# Designing a minibinder for nucleoside 2-deoxyribosyltransferase

Our target is nucleoside 2-deoxyribosyltransferase from Clostridium perfringens.

Target sequence: MKGYLASHFFNLGGLDFTSKLAEIIRREGIDLYVPQENGEINDKKSDKVVTDIDIWNGDINKLKEADILFACMDGVEIDSGVAGEIGYFNSMIENSPIERLIIGIYTDMRMHGVGEGHHYINLFVQGGINKNGVMIKEDNWTTLEQRIREEIKKFKIKRSID

Starting binder: DDMYKILRKKGKNFLTNGGDSLKSIKKVLKKLLKVILDADDDDDDDEVVDVIAEIGDILIEAEENGEDKKATRKKIRKVLKKFLQ

Structure prediction before any mutation:
């Protein structure tokens, strides 16, 4: 069973968060693609020029192969690349009889805030995930890991009876 | 409604009858999955979910690899024997 981890990755905190998520997901037996690990499009040592089309092709081909999309929703706004991947995968789910799952992951502690202390997720993006998958909203690693493992197990059972 | 009792009963039936139809175990999984999805509870049935997810993995891998049904049933029987002990 193949997975795709859509996450924002441009600082140490985000990279560490992504790596820990990947470990959790892989421990559940998922063959996980993480775009930052793709040496062909992220290799800074090569003389080869990586174009925006090369990035698109490298990632989208892996997204098309995925049974599960894990989408990291954290940030001031959802990362534009992550939002694009969510939209693409929702279209795959809605236009194919192949059983697929989208899991939104949201860990911003301001989900518990009130008034101006509350952080909101873009309703259109969240709506697509809630329609075709599940949102996981957890602000600690213990409950986050538990929810991720539960949703993977449920999906495995569902796929096994088709 | 007690997922543990359902799995024990159906698991024993699968082991005792020489129940060799993968279709019968899939029916059990479908029943238990519906209970899991309809439940608005904490995961008090973590052992049951783990067992049926392991059986699910066996079924998925068998389909992906074109495994013989007899070999697949043997793996499932091993999981159920461990659970029922």
């Amino acid at each position: 069973m193949k997975g795709y981890l859509a996450s924002h990755f441009f600082n140490l905190g985000g990279l560490d968060f992504t790596s820990k998520l990947a470990e959790i997901i892989r421990r559940e037996g998922i063959d996980l693609y993480v775009p930052q690990e793709n040496g062909e499009i992220n290799d800074k040592k090569s003389d080869k020029v990586v174009t925006d089309i090369d990035i698109w092709n490298g990632d989208i081909n892996k997204l098309k192969e995925a049974d599960i999309l894990f989408a990291c929703m954290d940030g001031v706004e959802i990362d534009s690349g992550v939002a694009g991947e969510i939209g693409y995968f929702n279209s795959m789910i809605e236009n194919s009889p192949i059983e697929r799952l989208i899991i939104g992951i949201y860990t911003d502690m301001r989900m518990h805030g009130v008034g101006e202390g509350h952080h909101y997720i873009n309703l259109f993006v969240q709506g697509g995930i809630n329609k075709n998958g599940v949102m996981i909203k957890e602000d600690n690693w213990t409950t986050l890991e538990q929810r991720i493992r539960e949703e993977i197990k449920k999906f495995k059972i569902k796929r096994s009876i088709d | 409604d007690d997922m543990y009792k359902i799995l024990r009963k159906k698991g024993k039936n699968f082991l005792t009858n020489g129940g060799d139809s993968l279709k019968s175990i899939k029916k059990v999984l479908k029943k238990l999955l519906k209970v899991i999805l309809d439940a608005d509870d904490d995961d008090d049935d973590d052992e049951v979910v783990d067992v049926i997810a392991e059986i699910g993995d066996i079924l998925i891998e068998a389909e992906e690899n074109g495994e013989d049904k007899k070999a697949t049933r043997k793996k499932i029987r091993k999981v159920l024997k461990k659970f029922l002990q």

Every structure and binding change we discuss is a computer prediction, and none has been measured.

## 1. Ala53Leu

We begin with Ala53Leu, and the prediction is unfavorable. Ala53, on the binder's third helix, rests against the target's Lys153 and Ile157. With leucine there, the model cannot place the binder with confidence. Alanine fits where helices approach closely, so the larger side chain probably runs out of room.

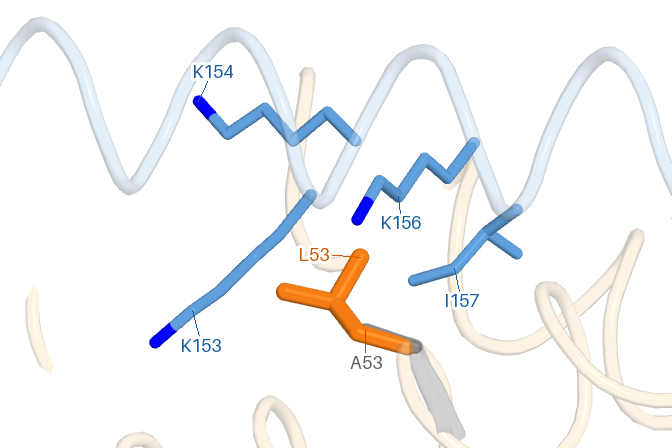
Ala53Leu is shown near target Lys153 and Ile157, with the old side chain gray, the new one orange and target residues blue. Throughout, dashed lines are the polar contacts of just the one model drawn; the discussion ignores those that don't recur across predictions.

## 2. Asp57Ala

Next, Asp57Ala weakens predicted affinity for the target. The binder's Asp57, one turn further along, lies against target Lys156 and forms a salt bridge with it. Alanine has no charge to offer that lysine, which may be why the binding mode becomes uncertain.

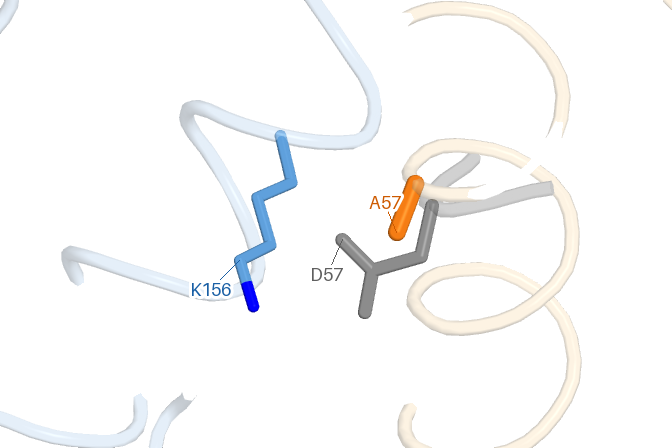
Asp57Ala is shown with target Lys156.

## 3. Leu29Val/Ile52Val

With Leu29Val/Ile52Val, computed affinity falls relative to the parent sequence, our best design so far. Leu29, on the binder's second helix, touches target Ile157 and Ile161, while Ile52 reaches Ile157 from the third helix. The variant has no reliable placement. Shorter side chains may leave gaps around these isoleucines, though we cannot separate the two mutations.

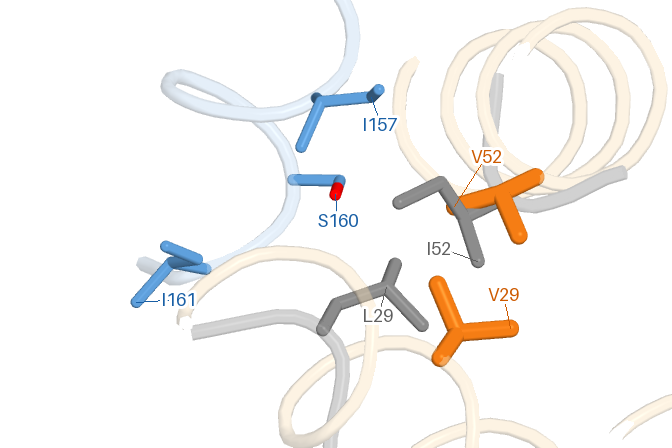
Leu29Val/Ile52Val is shown with target Ile157, Ser160 and Ile161.

## 4. Asp50Trp

For Asp50Trp, the modelled effect on binding is unfavorable. Asp50, on the binder's third helix, makes a salt bridge to target Lys153. Tryptophan removes the negative charge and adds a bulky ring, and either change could explain why no convincing complex emerges.

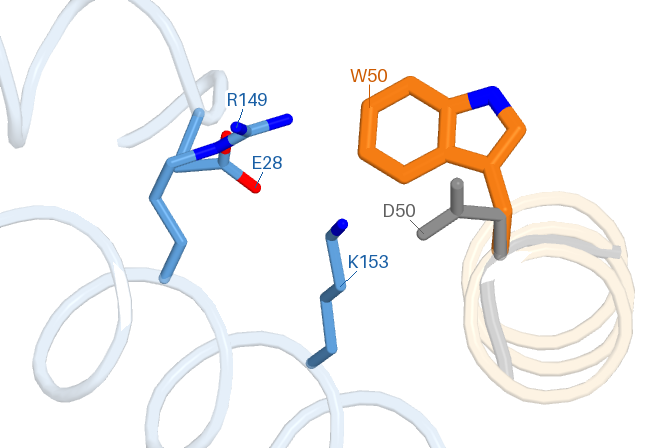
Asp50Trp is shown near target Glu28, Arg149 and Lys153.

## 5. Leu33Ala/Ile52His

Leu33Ala/Ile52His is expected to weaken binding. From the binder's second helix, Leu33 covers target Ile157 and Lys158, and Ile52 also leans on Ile157. One mutation strips away nonpolar surface and the other brings in a polar ring. Either could spoil the packing around Ile157, and the model finds no dependable arrangement.

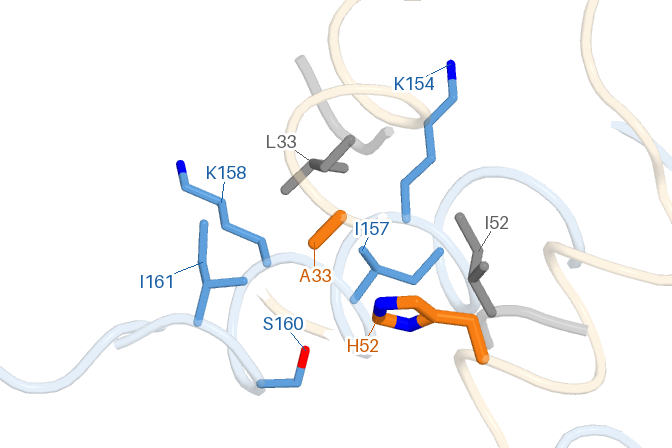
Leu33Ala/Ile52His is shown with target Ile157, Lys158 and Ile161.

## 6. Leu29Thr/Leu59Thr

The Leu29Thr/Leu59Thr variant has lower predicted affinity than the parent sequence. Binder Leu29 meets target Ile157 and Ile161, and Leu59, on the third helix, sits against target Ser160. After the change, the docking is uncertain. Threonine is shorter than leucine and less comfortable in a helix, so reach or helix stability may suffer at either position.

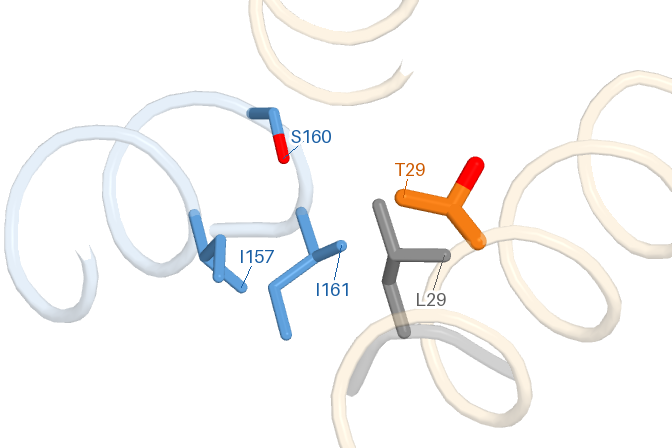
Leu29Thr is shown with target Ile157, Ser160 and Ile161.

## 7. Glu64Val

Glu64Val comes out as unfavorable in the calculation. Glu64, on the binder's third helix, only grazes the target's Met1, yet the valine variant cannot be placed reliably. So marginal a contact does little to explain the result.

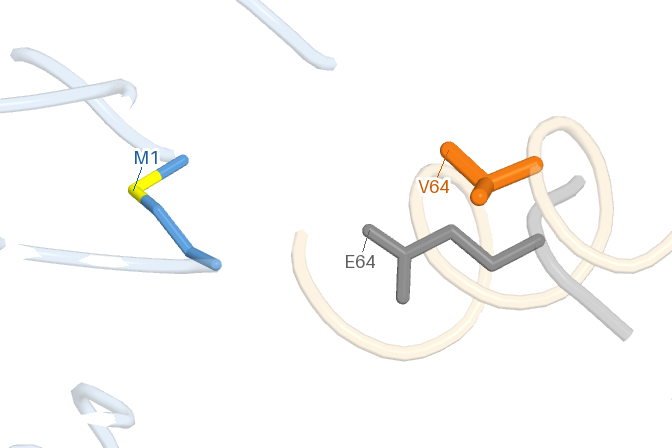
Glu64Val is shown with target Met1.

## 8. Asp1Ser

Asp1Ser improves predicted affinity for the target. This is the binder's first residue, in a loop, and neither aspartate nor serine keeps a steady hold on the target. The contacts therefore give us no reason for the gain. We carry Ser1 forward in the new parent sequence.

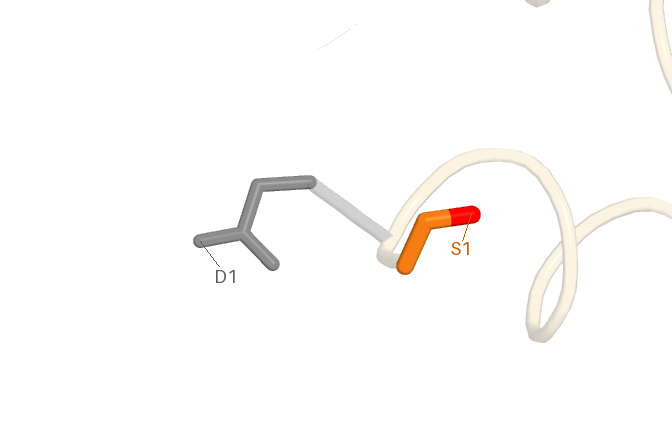
Asp1Ser is shown with no target residue close enough to draw.

## 9. Lys31Val

With Lys31Val, computed affinity drops far below that of the parent sequence. Lys31 sits on the binder's second helix and has no lasting contact with the target, but the variant loses any well-defined binding mode. Valine is a poorer helix former than lysine, so the effect may lie within the binder itself, although that is only a guess.

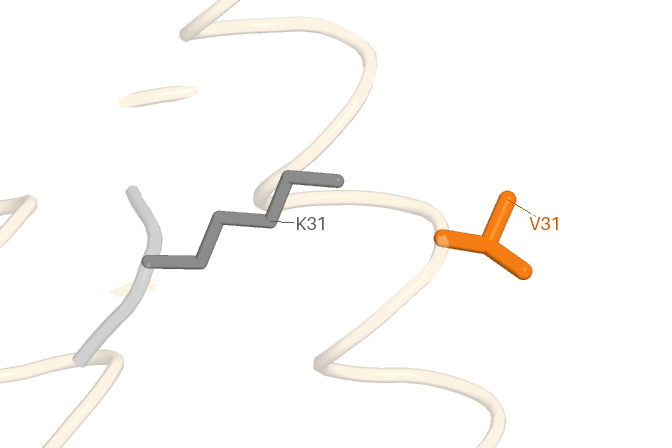
Lys31Val is shown with no target residue within drawing range.

## 10. Asp57Trp

Asp57Trp is predicted to be strongly unfavorable. We again give up the binder's salt bridge to target Lys156, and again the model cannot settle on a complex. Small alanine and large tryptophan both lose here, which suggests that the missing charge matters, whatever extra trouble the ring causes.

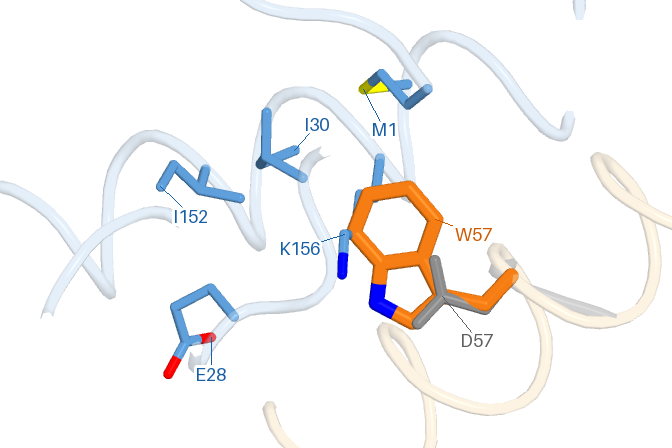
Asp57Trp is shown near target Met1, Ile152 and Lys156.

## 11. Ala53Lys

Ala53Lys greatly weakens modelled affinity. Where the binder's alanine tucks against target Lys153 and Ile157, we now have a long side chain and no trustworthy placement. Crowding would account for both leucine and lysine at this position. Lysine also brings a positive charge to a lysine-rich stretch of the target, which may add repulsion.

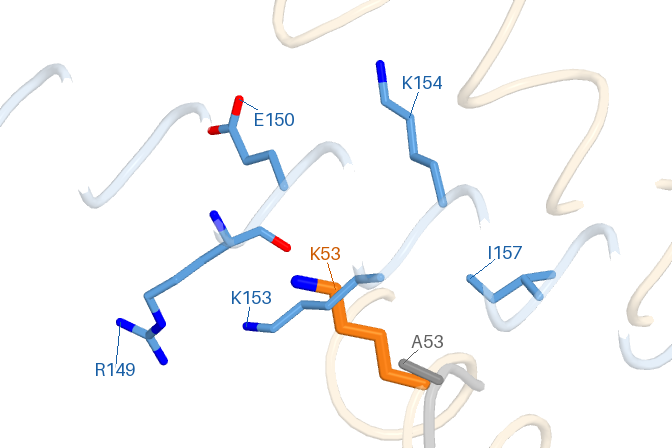
Ala53Lys is shown near target Lys153, Lys154 and Ile157.

## 12. Gly56Ala

With Gly56Ala, predicted affinity rises far above that of the parent sequence. Gly56, on the binder's third helix, only brushes target Lys156 and Ser160. Alanine settles against Lys156 and Ile157, while the binder's Ala53 gives up its own contact with Ile157.

Why might one methyl group do so much? It probably fills a small gap between the helices, and alanine also supports a helix much better than flexible glycine does. Ala56 joins Ser1 in the parent sequence.

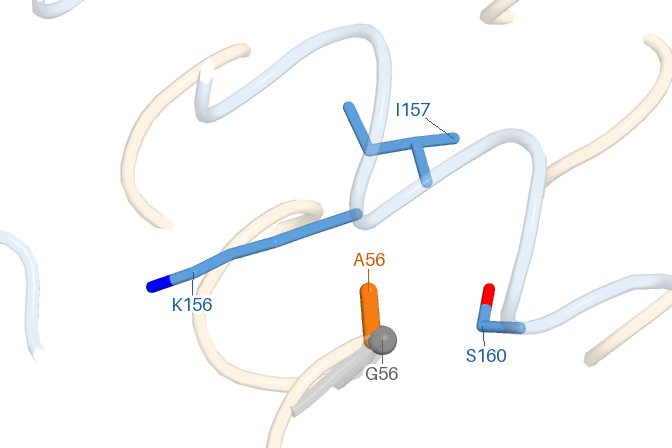
Gly56Ala is shown with target Lys156, Ile157 and Ser160.

## 13. Leu29Gln

Leu29Gln has essentially no effect on predicted binding. In the current parent sequence, binder Leu29 lies against target Ile161. Glutamine keeps that contact and adds a hydrogen bond to target Ser160. The new bond may simply offset the cost of taking a polar group away from water. The parent sequence stays as it is.

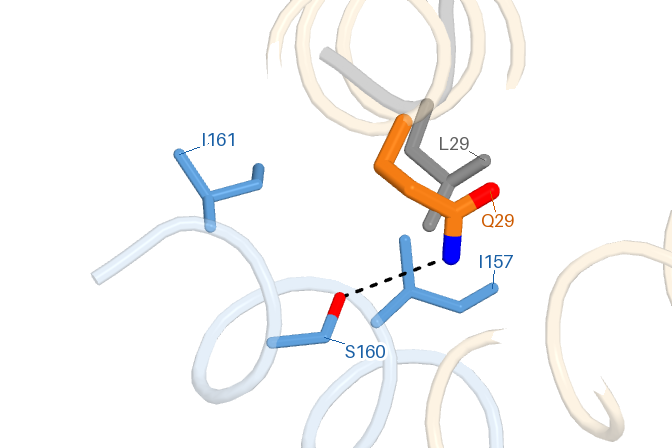
Leu29Gln is shown with target Ile157, Ser160 and Ile161.

## 14. Leu29Gln/Ile52Leu

Leu29Gln/Ile52Leu improves computed affinity for the target. Binder Gln29 again hydrogen-bonds to target Ser160, but this time leaves Ile161. Leu52 meets target Ile157, as isoleucine did. Elsewhere on the binder, Leu33 picks up a contact with Ile161 and Lys26 loses its contact there.

Because Leu29Gln alone is neutral, the leucine at 52 makes the difference, at least in the company of Gln29. Its branch lies further from the backbone, which may suit the space beside Ile157 better. We keep both mutations.

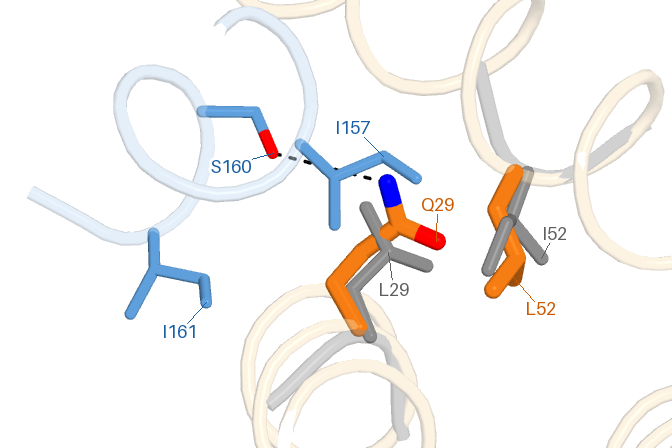
Leu29Gln/Ile52Leu is shown with target Ile157, Ser160 and Ile161.

## 15. Ala56Gln/Asp57Gln

For Ala56Gln/Asp57Gln, expected affinity falls far below that of the parent sequence. Binder Ala56 nestles against target Lys156 and Ile157, and Asp57 pairs with the charge on Lys156. With two glutamines, the model has no clear placement. Crowding at 56 and the lost salt bridge at 57 are both plausible causes, and this trial cannot tell them apart.

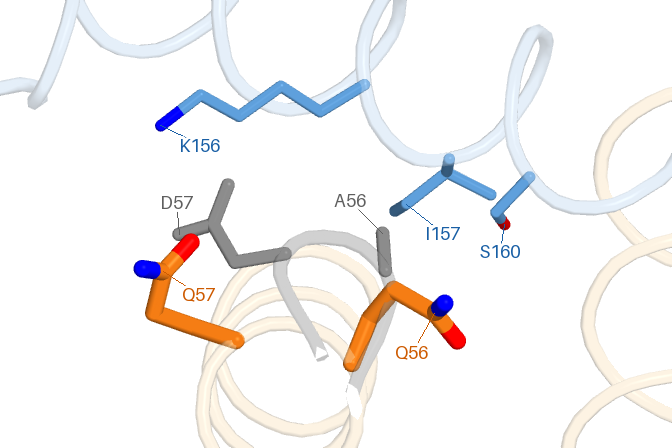
Ala56Gln/Asp57Gln is shown with target Lys156, Ile157 and Ser160.

## What this target wants from a binder

Our best design carries Asp1Ser/Leu29Gln/Ile52Leu/Gly56Ala. It is predicted to bind far better than the starting binder, and its interface is modelled with confidence.

Final binder: SDMYKILRKKGKNFLTNGGDSLKSIKKVQKKLLKVILDADDDDDDDEVVDVLAEIADILIEAEENGEDKKATRKKIRKVLKKFLQ

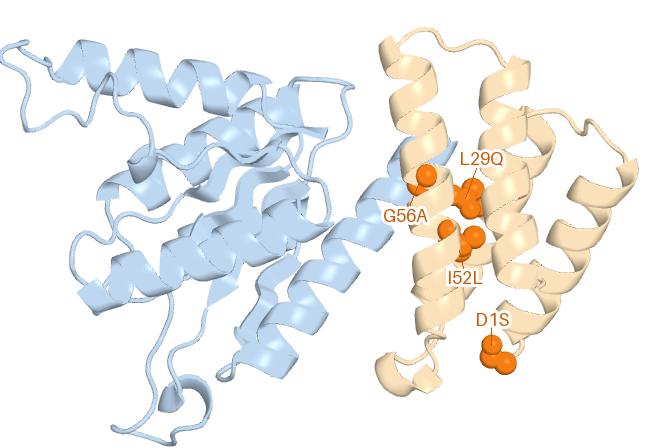
The whole final complex is shown with the target pale blue, the binder pale orange and the side chains that differ from the start as orange spheres.

The predictions favor two binder helices laid against the target's C-terminal helix, from Lys153 to Ile161. At the center, target Ile157 calls for nonpolar partners, supplied by binder Leu33, Leu52 and Ala56. Where the helices come closest, at binder positions 53 and 56, alanine is preferred. It beats larger residues at 53 and glycine at 56.

The target's lysines favor acidic partners, with binder Asp50 facing Lys153 and Asp57 facing Lys156. Binder position 29 accepts leucine or a glutamine that reaches target Ser160. Binder Lys30, Ile36, Val49, Leu59 and Ile60 complete the packing, though none is tested alone.

The predictions argue against replacing either aspartate with a neutral residue or adding bulk at 53. Less directly, since those mutations come in pairs, they also warn against shortening the nonpolar side chains around Ile157 or enlarging Ala56. Positions with little or no target contact deserve care too: the model favors serine over aspartate at binder position 1 and disfavors valine at 31 and 64.